The target is the DNA/RNA-binding protein Alba, from Nitrososphaerota.

Target sequence: MDTITGTPMSQTMKTGLILVGSKPAIKYVTACITLFNRGADVVVLRGRGKSINNCLETIELLRNGFLKDLKIVDVKIGSDEYSTPDGKRRFVSYIEIFLAKGQEKYS

Starting binder: SSEEAFEEFKKFFKRLAKKVKKLSPEYQEEFLDLLNSVFRLLKILAEIGSEEMVEKVFPKVEKFLENFMEKLKDADDDDEEEEEEEEEE

The predicted pose of the binder on its target:
Amino acid sequence: MDTITGTPMSQTMKTGLILVGSKPAIKYVTACITLFNRGADVVVLRGRGKSINNCLETIELLRNGFLKDLKIVDVKIGSDEYSTPDGKRRFVSYIEIFLAKGQEKYS
Amino acid sequence: SSEEAFEEFKKFFKRLAKKVKKLSPEYQEEFLDLLNSVFRLLKILAEIGSEEMVEKVFPKVEKFLENFMEKLKDADDDDEEEEEEEEEE
Repeated sequence: MDTITGTPMSQTMKTGLILVGSKPAIKYVTACITLFNRGADVVVLRGRGKSINNCLETIELLRNGFLKDLKIVDVKIGSDEYSTPDGKRRFVSYIEIFLAKGQEKYS
Repeated sequence: SSEEAFEEFKKFFKRLAKKVKKLSPEYQEEFLDLLNSVFRLLKILAEIGSEEMVEKVFPKVEKFLENFMEKLKDADDDDEEEEEEEEEE
């Protein structure tokens, strides 16, 4: 694994990002597996608003059906604020779930 | 333990839900939708996460939920202030 290729100034962990929308969870599962196979150390699932639930579905499907050794290594939660045309403040929450494979073994 | 952490979160959840009732209905709905998602997330963490991860994440989520309620309360107060000005003018 070569972190220098994916990280311009430091030798940090290689991170992949998946923006989870309304597609079936299996699509995001496939994307996770692809990123891990390409050498990602961490895959981040980001979901916004109603897509947060699909992040959770993706994790459950990934763990139960594809990566039994899946780990959640961090969770970040936040919100974005915007104004409607009539001046009311509105908020949308988002979540970022940091996933890693069980890194115990190579074989 | 992860089970104990989740039980403490459920108590936190109830306390926060009581404070939510002071918000206008639309902001209550935004907060409750988030709470439902967070409840599911933390249940997953309690079931499959390490104790270390639970100890790291639960306080962050609780702090976020408190901060999010403050934002909603602030926005609700701004809306109320605009309504009062219209009625007085």

Every structure and outcome here is a computer prediction, untested by experiment.

Should I expect L34Y with F64L to boost binding? The binder's Leu34 (helix 2) rests on target Ser93, and its Phe64 (helix 3) covers target Ile77, Gly78 and Ser79.

Result: No, expect a steep decline. Tyr34 spreads onto target Ile77 and Gly78, while Leu64 keeps only Ile77. Crowding or the lost ring could be responsible. The starting binder remains the incumbent, the best design so far and the base for each mutant.

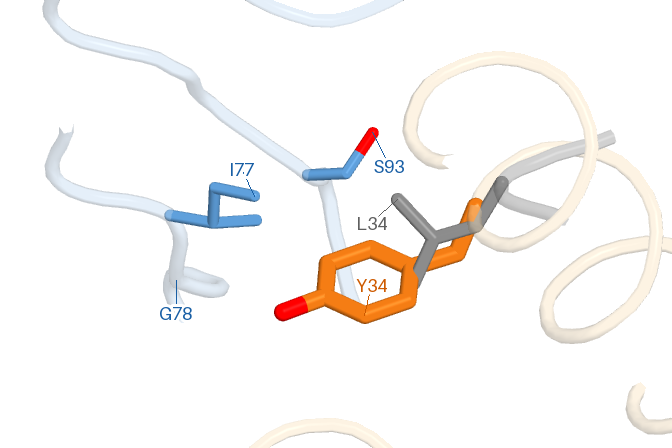
L34Y beside target Ile77, Gly78 and Ser93, with the old side chain gray, the new one orange and the target's residues blue. Here and below, any dashes link polar atoms that lie close in one sampled model; the text follows the consensus of the predictions, so the two can differ.

Is binding better after R40K, or not? The binder's Arg40 (helix 2) hydrogen-bonds to target Asn53, lies against Leu56 and forms salt bridges with Glu57 and Glu60.

Result: Not better; predicted binding is about the same, so Arg40 stays. Lysine retains only target Leu56 and Glu60, and salt bridges appearing elsewhere may compensate.

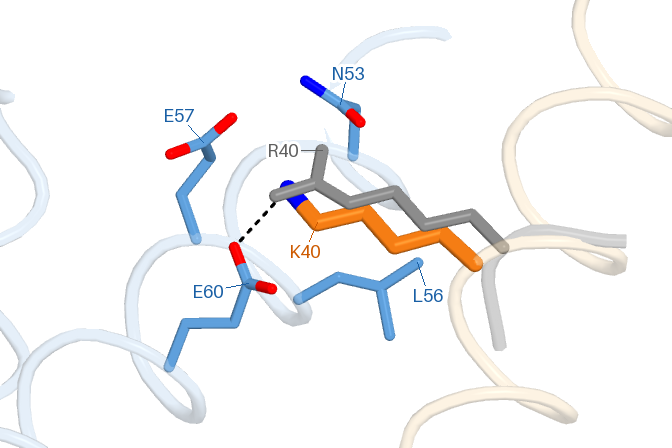
R40K with target Asn53, Leu56, Glu57 and Glu60.

Would V61Y make a stronger or a weaker candidate? The binder's Val61 (helix 3) only grazes target Ile77.

Result: Weaker, the prediction says. Tyrosine reaches target Val75 and Ile77, but the binder loses its Val57 contact and both salt bridges to target Asp74. The ring probably pushes the helix off this strand.

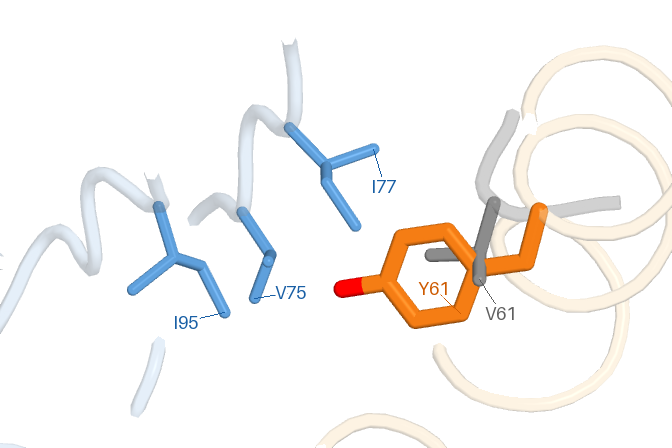
V61Y with target Val75, Ile77 and Ile95.

Should I prioritize M53R with F68T? On binder helix 3, Met53 touches target Val73 and Asp74, and Phe68 lies over target Ser79 and Phe91.

Result: No particular reason; predicted binding holds level, and the incumbent stands. Arg53 bonds to the target's Val73 backbone and pairs with its Glu104, while Thr68 makes no lasting contact. A gain and a loss may be cancelling.

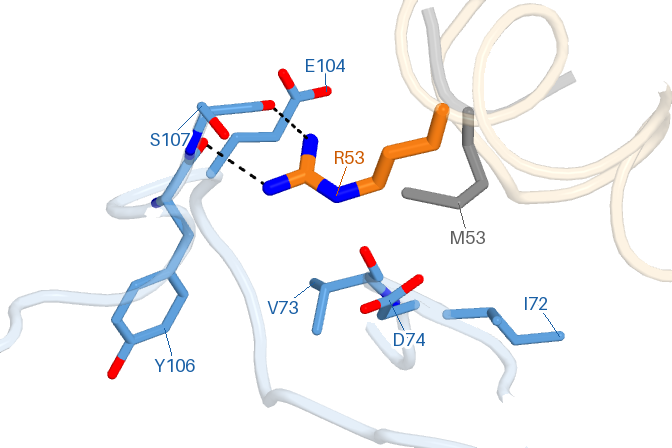
M53R near target Val73, Asp74 and Glu104.

Verdict on K60E? The binder's Lys60 (helix 3) pairs with target Asp74 and hydrogen-bonds to the backbone of target Val75.

Result: Predicted neutral, and not kept. Glutamate gives up both interactions, suggesting they contribute little, perhaps because water competes for them.

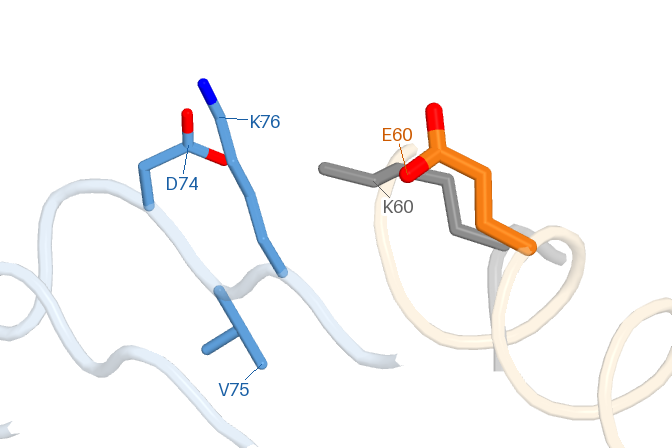
K60E with target Asp74, Val75 and Lys76.

Should I expect K71Y to boost binding? The binder's Lys71 (helix 3) hydrogen-bonds to target Ser79 and leans on Phe91.

Result: No, expect a decline. Tyrosine keeps target Phe91 but loses the hydrogen bond, and binder Phe64 and Phe68 also leave Ser79. A slender, flexible side chain seems to seat this helix better.

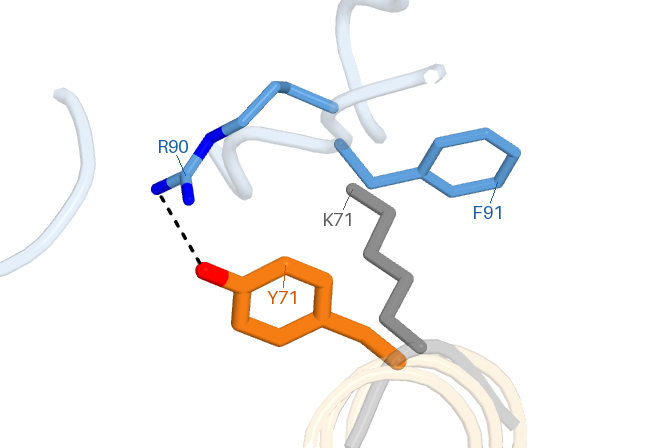
K71Y near target Arg90 and Phe91, with the old binder overlaid on the new pose.

Is binding better after L45F, or not? The binder's Leu45 (helix 2) meets target Ile72.

Result: Not better; it is predicted to be worse. Phenylalanine adds target Val75, but the binder's Lys56 salt bridge and Lys71 hydrogen bond disappear. The ring suits this greasy patch chemically, yet may be too large.

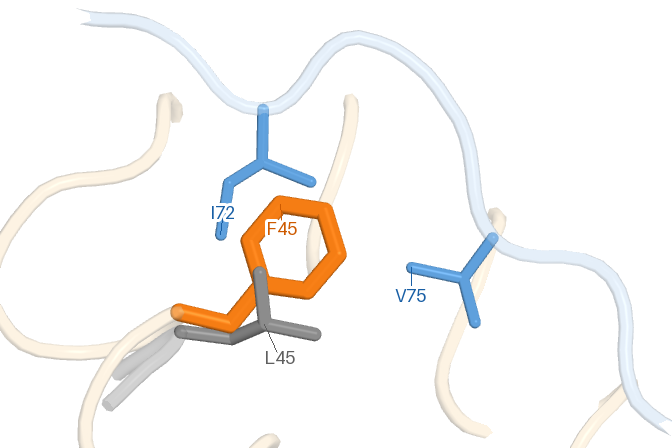
L45F with target Ile72 and Val75.

Would I44Y make a stronger or a weaker candidate? The binder's Ile44 (helix 2) sits against Leu56 and Glu60 on the target's helix.

Result: Neither; it is modelled as equivalent, so Ile44 stays. Tyrosine trades target Leu56 for Ile59 and Ile72, apparently an even exchange of hydrophobic contact.

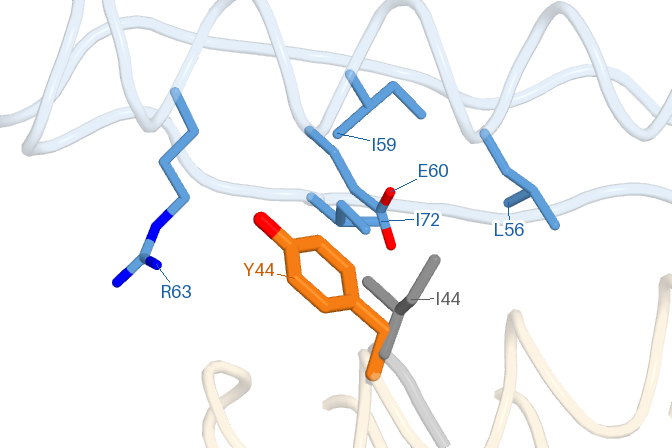
I44Y among target Leu56, Ile59, Glu60, Arg63 and Ile72.

Should I prioritize F64H? The binder's Phe64 lies along the target strand from Ile77 to Ser79.

Result: Yes; predicted binding rises, and this mutant becomes the incumbent. Histidine preserves that packing and adds a hydrogen bond to target Ser93, while binder Tyr27 and Asp79 gain contacts with target Arg90. A polar ring likely suits a flat patch bordered by serines.

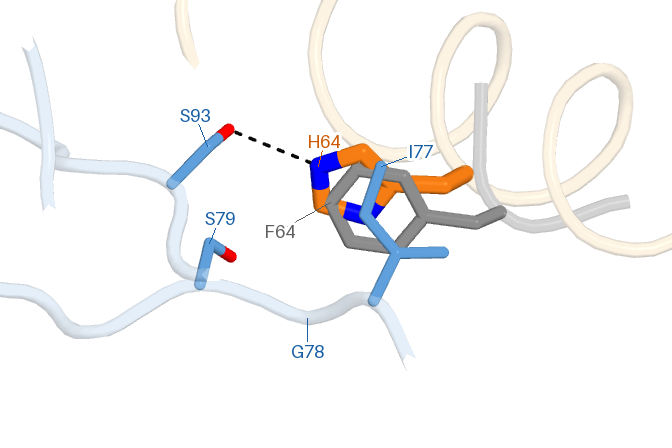
F64H with target Ile77, Gly78, Ser79 and Ser93.

Verdict on L34F with F68Y? The binder's Leu34 touches target Ser93, and its Phe68 now covers target Ser79, Phe91 and Val92.

Result: Detrimental, by prediction. Phe34 adds target Ile52, Ile77 and Ile95, while Tyr68 loses Val92. Both mutants with a ring at position 34 fare worse, hinting at crowding, though neither tests it alone.

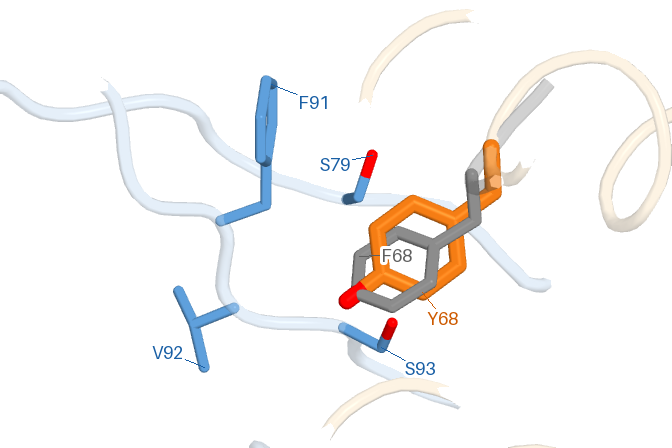
F68Y with target Ser79, Phe91, Val92 and Ser93.

Should I expect L45F with K71A to boost binding? The binder's Leu45 contacts target Ile72, and its Lys71 contacts target Ser79 and Phe91.

Result: No, expect a decline. Phe45 again reaches target Val75, Ala71 cannot bond to Ser79, and the binder's Tyr27 and Asp79 release target Arg90. L45F was unfavorable alone, so the share due to K71A is unclear.

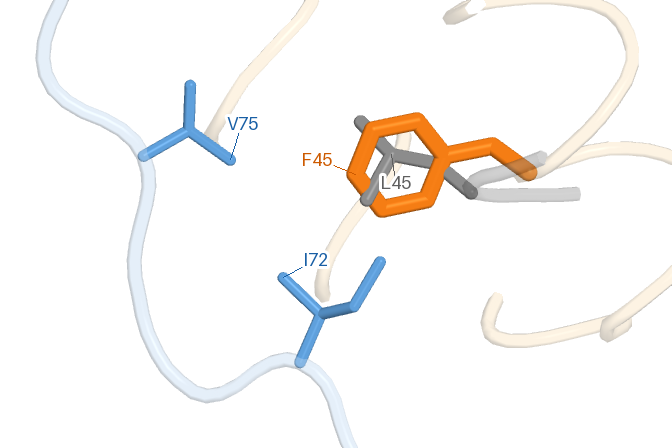
L45F, from the double mutant, with target Ile72 and Val75.

Is binding better after R40W, or not? The binder's Arg40 spans target Asn53, Leu56 and Glu57 and pairs with Glu60.

Result: Not better; predicted binding is essentially unchanged, and Arg40 stays. Tryptophan covers the same residues and hydrogen-bonds to target Glu60, so a positive charge seems optional here.

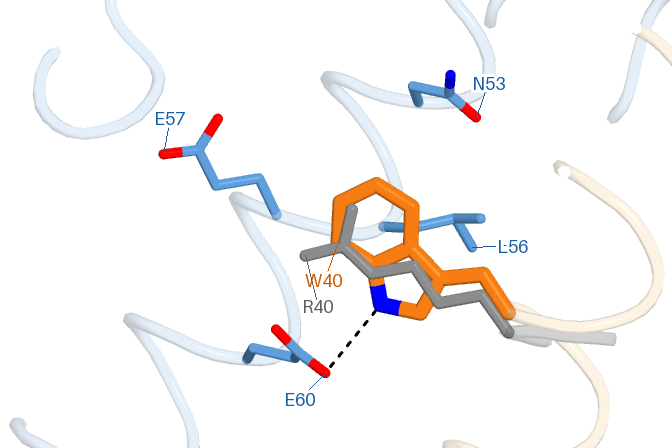
R40W with target Asn53, Leu56, Glu57 and Glu60.

Would L45K with A75S make a stronger or a weaker candidate? The binder's Leu45 sits on target Ile72, and its Ala75 (helix 3) brushes target Arg89 and Phe91.

Result: Much weaker, the prediction says. Lys45 bonds to the target's Ile72 backbone and Ser75 touches target Phe91, but binder Leu34 and Ile44 lose their original partners. Placing a charge in a hydrophobic patch is the likelier cause, though the mutations are not separated.

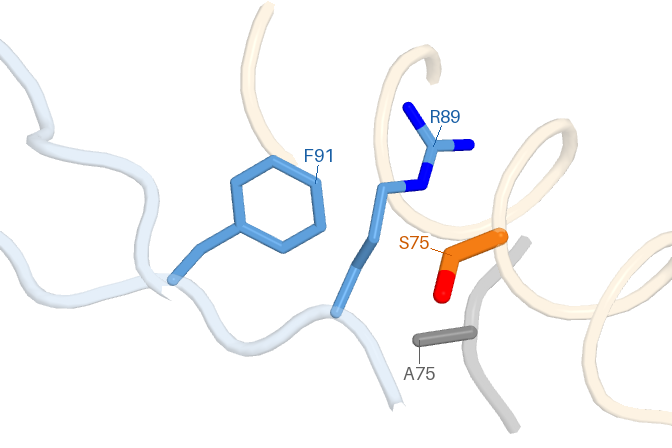
A75S with target Arg89 and Phe91.

Should I prioritize E47D with L72F? The binder's Glu47 (helix 2) just reaches target Arg63, and its Leu72 (helix 3) rests on target Phe91.

Result: No; predicted binding falls. The shorter Asp47 holds no contact, Phe72 finds no new partner, and binder Tyr27 leaves target Arg90. Extra bulk may disturb that end of the interface, but either mutation could be responsible.

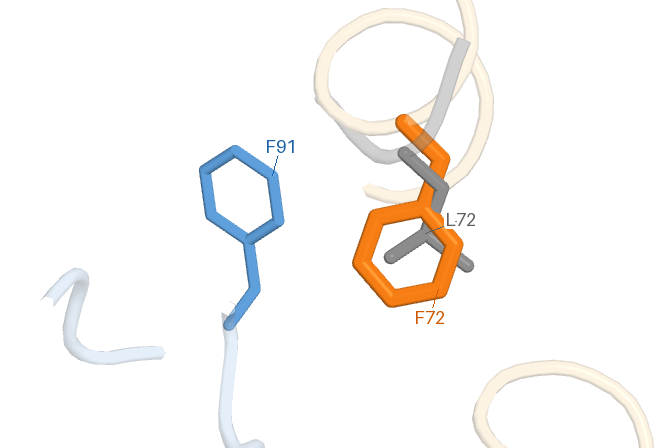
L72F beside target Phe91.

Verdict on Y27H with D78E? The binder's Tyr27 (helix 2) lies against target Arg90 and hydrogen-bonds to it, and its Asp78 (helix 3) pairs with target Arg89.

Result: Predicted beneficial, and both mutations join the incumbent. His27 stays against target Arg90 without the hydrogen bond, while Glu78 keeps the Arg89 salt bridge and also packs along that arginine. Glutamate's longer reach may help, but the credit cannot be divided.

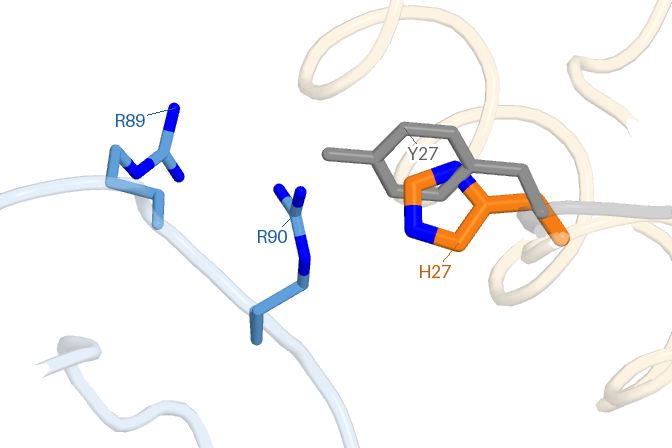
Y27H with target Arg89 and Arg90.

Should I expect A17E with F68M to boost binding? The binder's Ala17 (helix 1) has no stable target contact, and its Phe68 covers target Ser79 and Phe91 through Ser93.

Result: No, expect no real change; the incumbent stands. Glu17 stays clear of the target, and Met68 keeps target Phe91 and Ser93. A ring appears dispensable here.

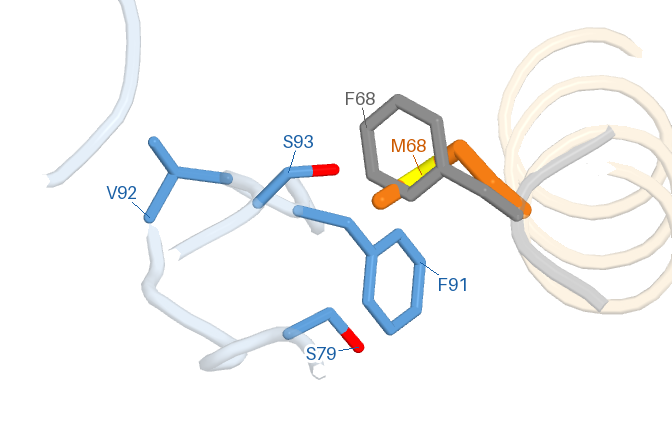
F68M with target Ser79, Phe91, Val92 and Ser93.

Is binding better after F39D with R40W, or not? The binder's Phe39 (helix 2) lies outside the interface, while its Arg40 engages target Asn53, Leu56, Glu57 and Glu60.

Result: Not better; predicted binding is similar, and neither mutation is kept. Trp40 again covers those residues and bonds to target Glu60. Asp39 makes no steady contact, which probably explains its lack of effect.

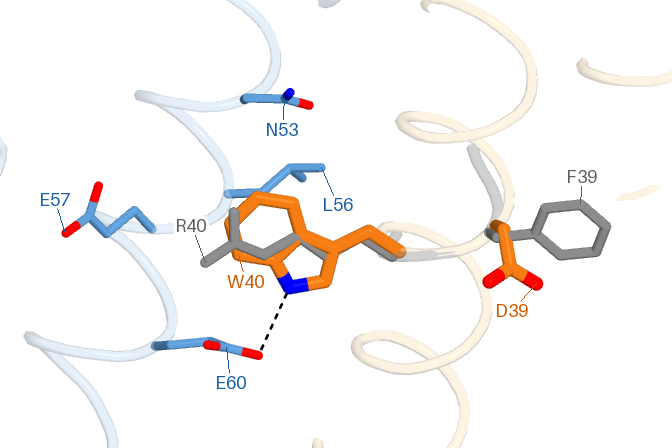
R40W and F39D, with target Asn53, Leu56, Glu57 and Glu60.

Would I48L make a stronger or a weaker candidate? The binder's Ile48 (helix 2) lies against target Arg63.

Result: Neither; it is modelled as equivalent, so Ile48 stays. Leucine adds target Ile72, but the two similarly sized hydrophobic side chains seem interchangeable.

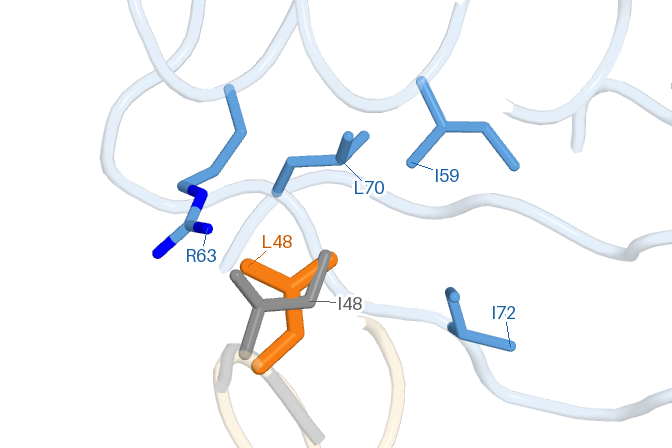
I48L with target Ile59, Arg63, Leu70 and Ile72.

The best design overall carries Y27H, F64H and D78E. It has a confidently modelled interface and is predicted to bind better than the starting binder.

Final binder: SSEEAFEEFKKFFKRLAKKVKKLSPEHQEEFLDLLNSVFRLLKILAEIGSEEMVEKVFPKVEKHLENFMEKLKDADDEDEEEEEEEEEE

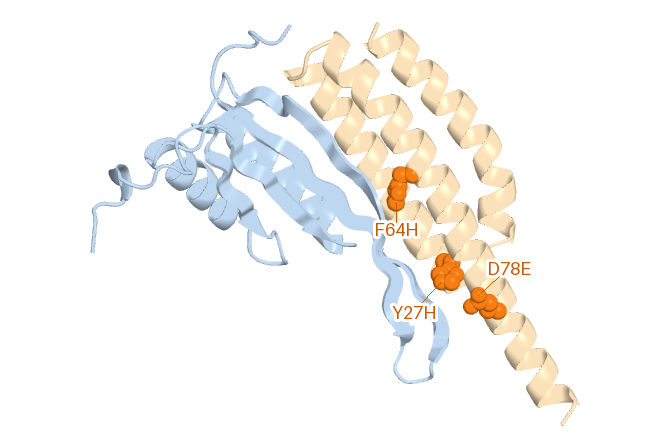
The final complex, with the target pale blue, the binder pale orange and the side chains that differ from the start as orange spheres.

The predictions favor a binder whose helices 2 and 3 lie closely against the target's helix and strands. Over target Leu56, Ile72 and Val75, that means aliphatic side chains at binder positions 41, 44, 45 and 57, although 44 also accepts tyrosine. Position 64 does best with histidine, which covers target Ile77 to Ser79 and bonds to Ser93. Lysine at binder 71 preserves the bond to target Ser79, and His27 with Glu78 suits the target's Arg89 and Arg90.

Binder positions 40, 48, 60 and 68 appear more forgiving. The predictions disfavor large rings at 45, 61 and 71 and, less certainly because those mutations came in pairs, rings at 34 and 72 or a charge at 45. Extra contacts from a bulky side chain tend not to pay when its neighbors lose theirs.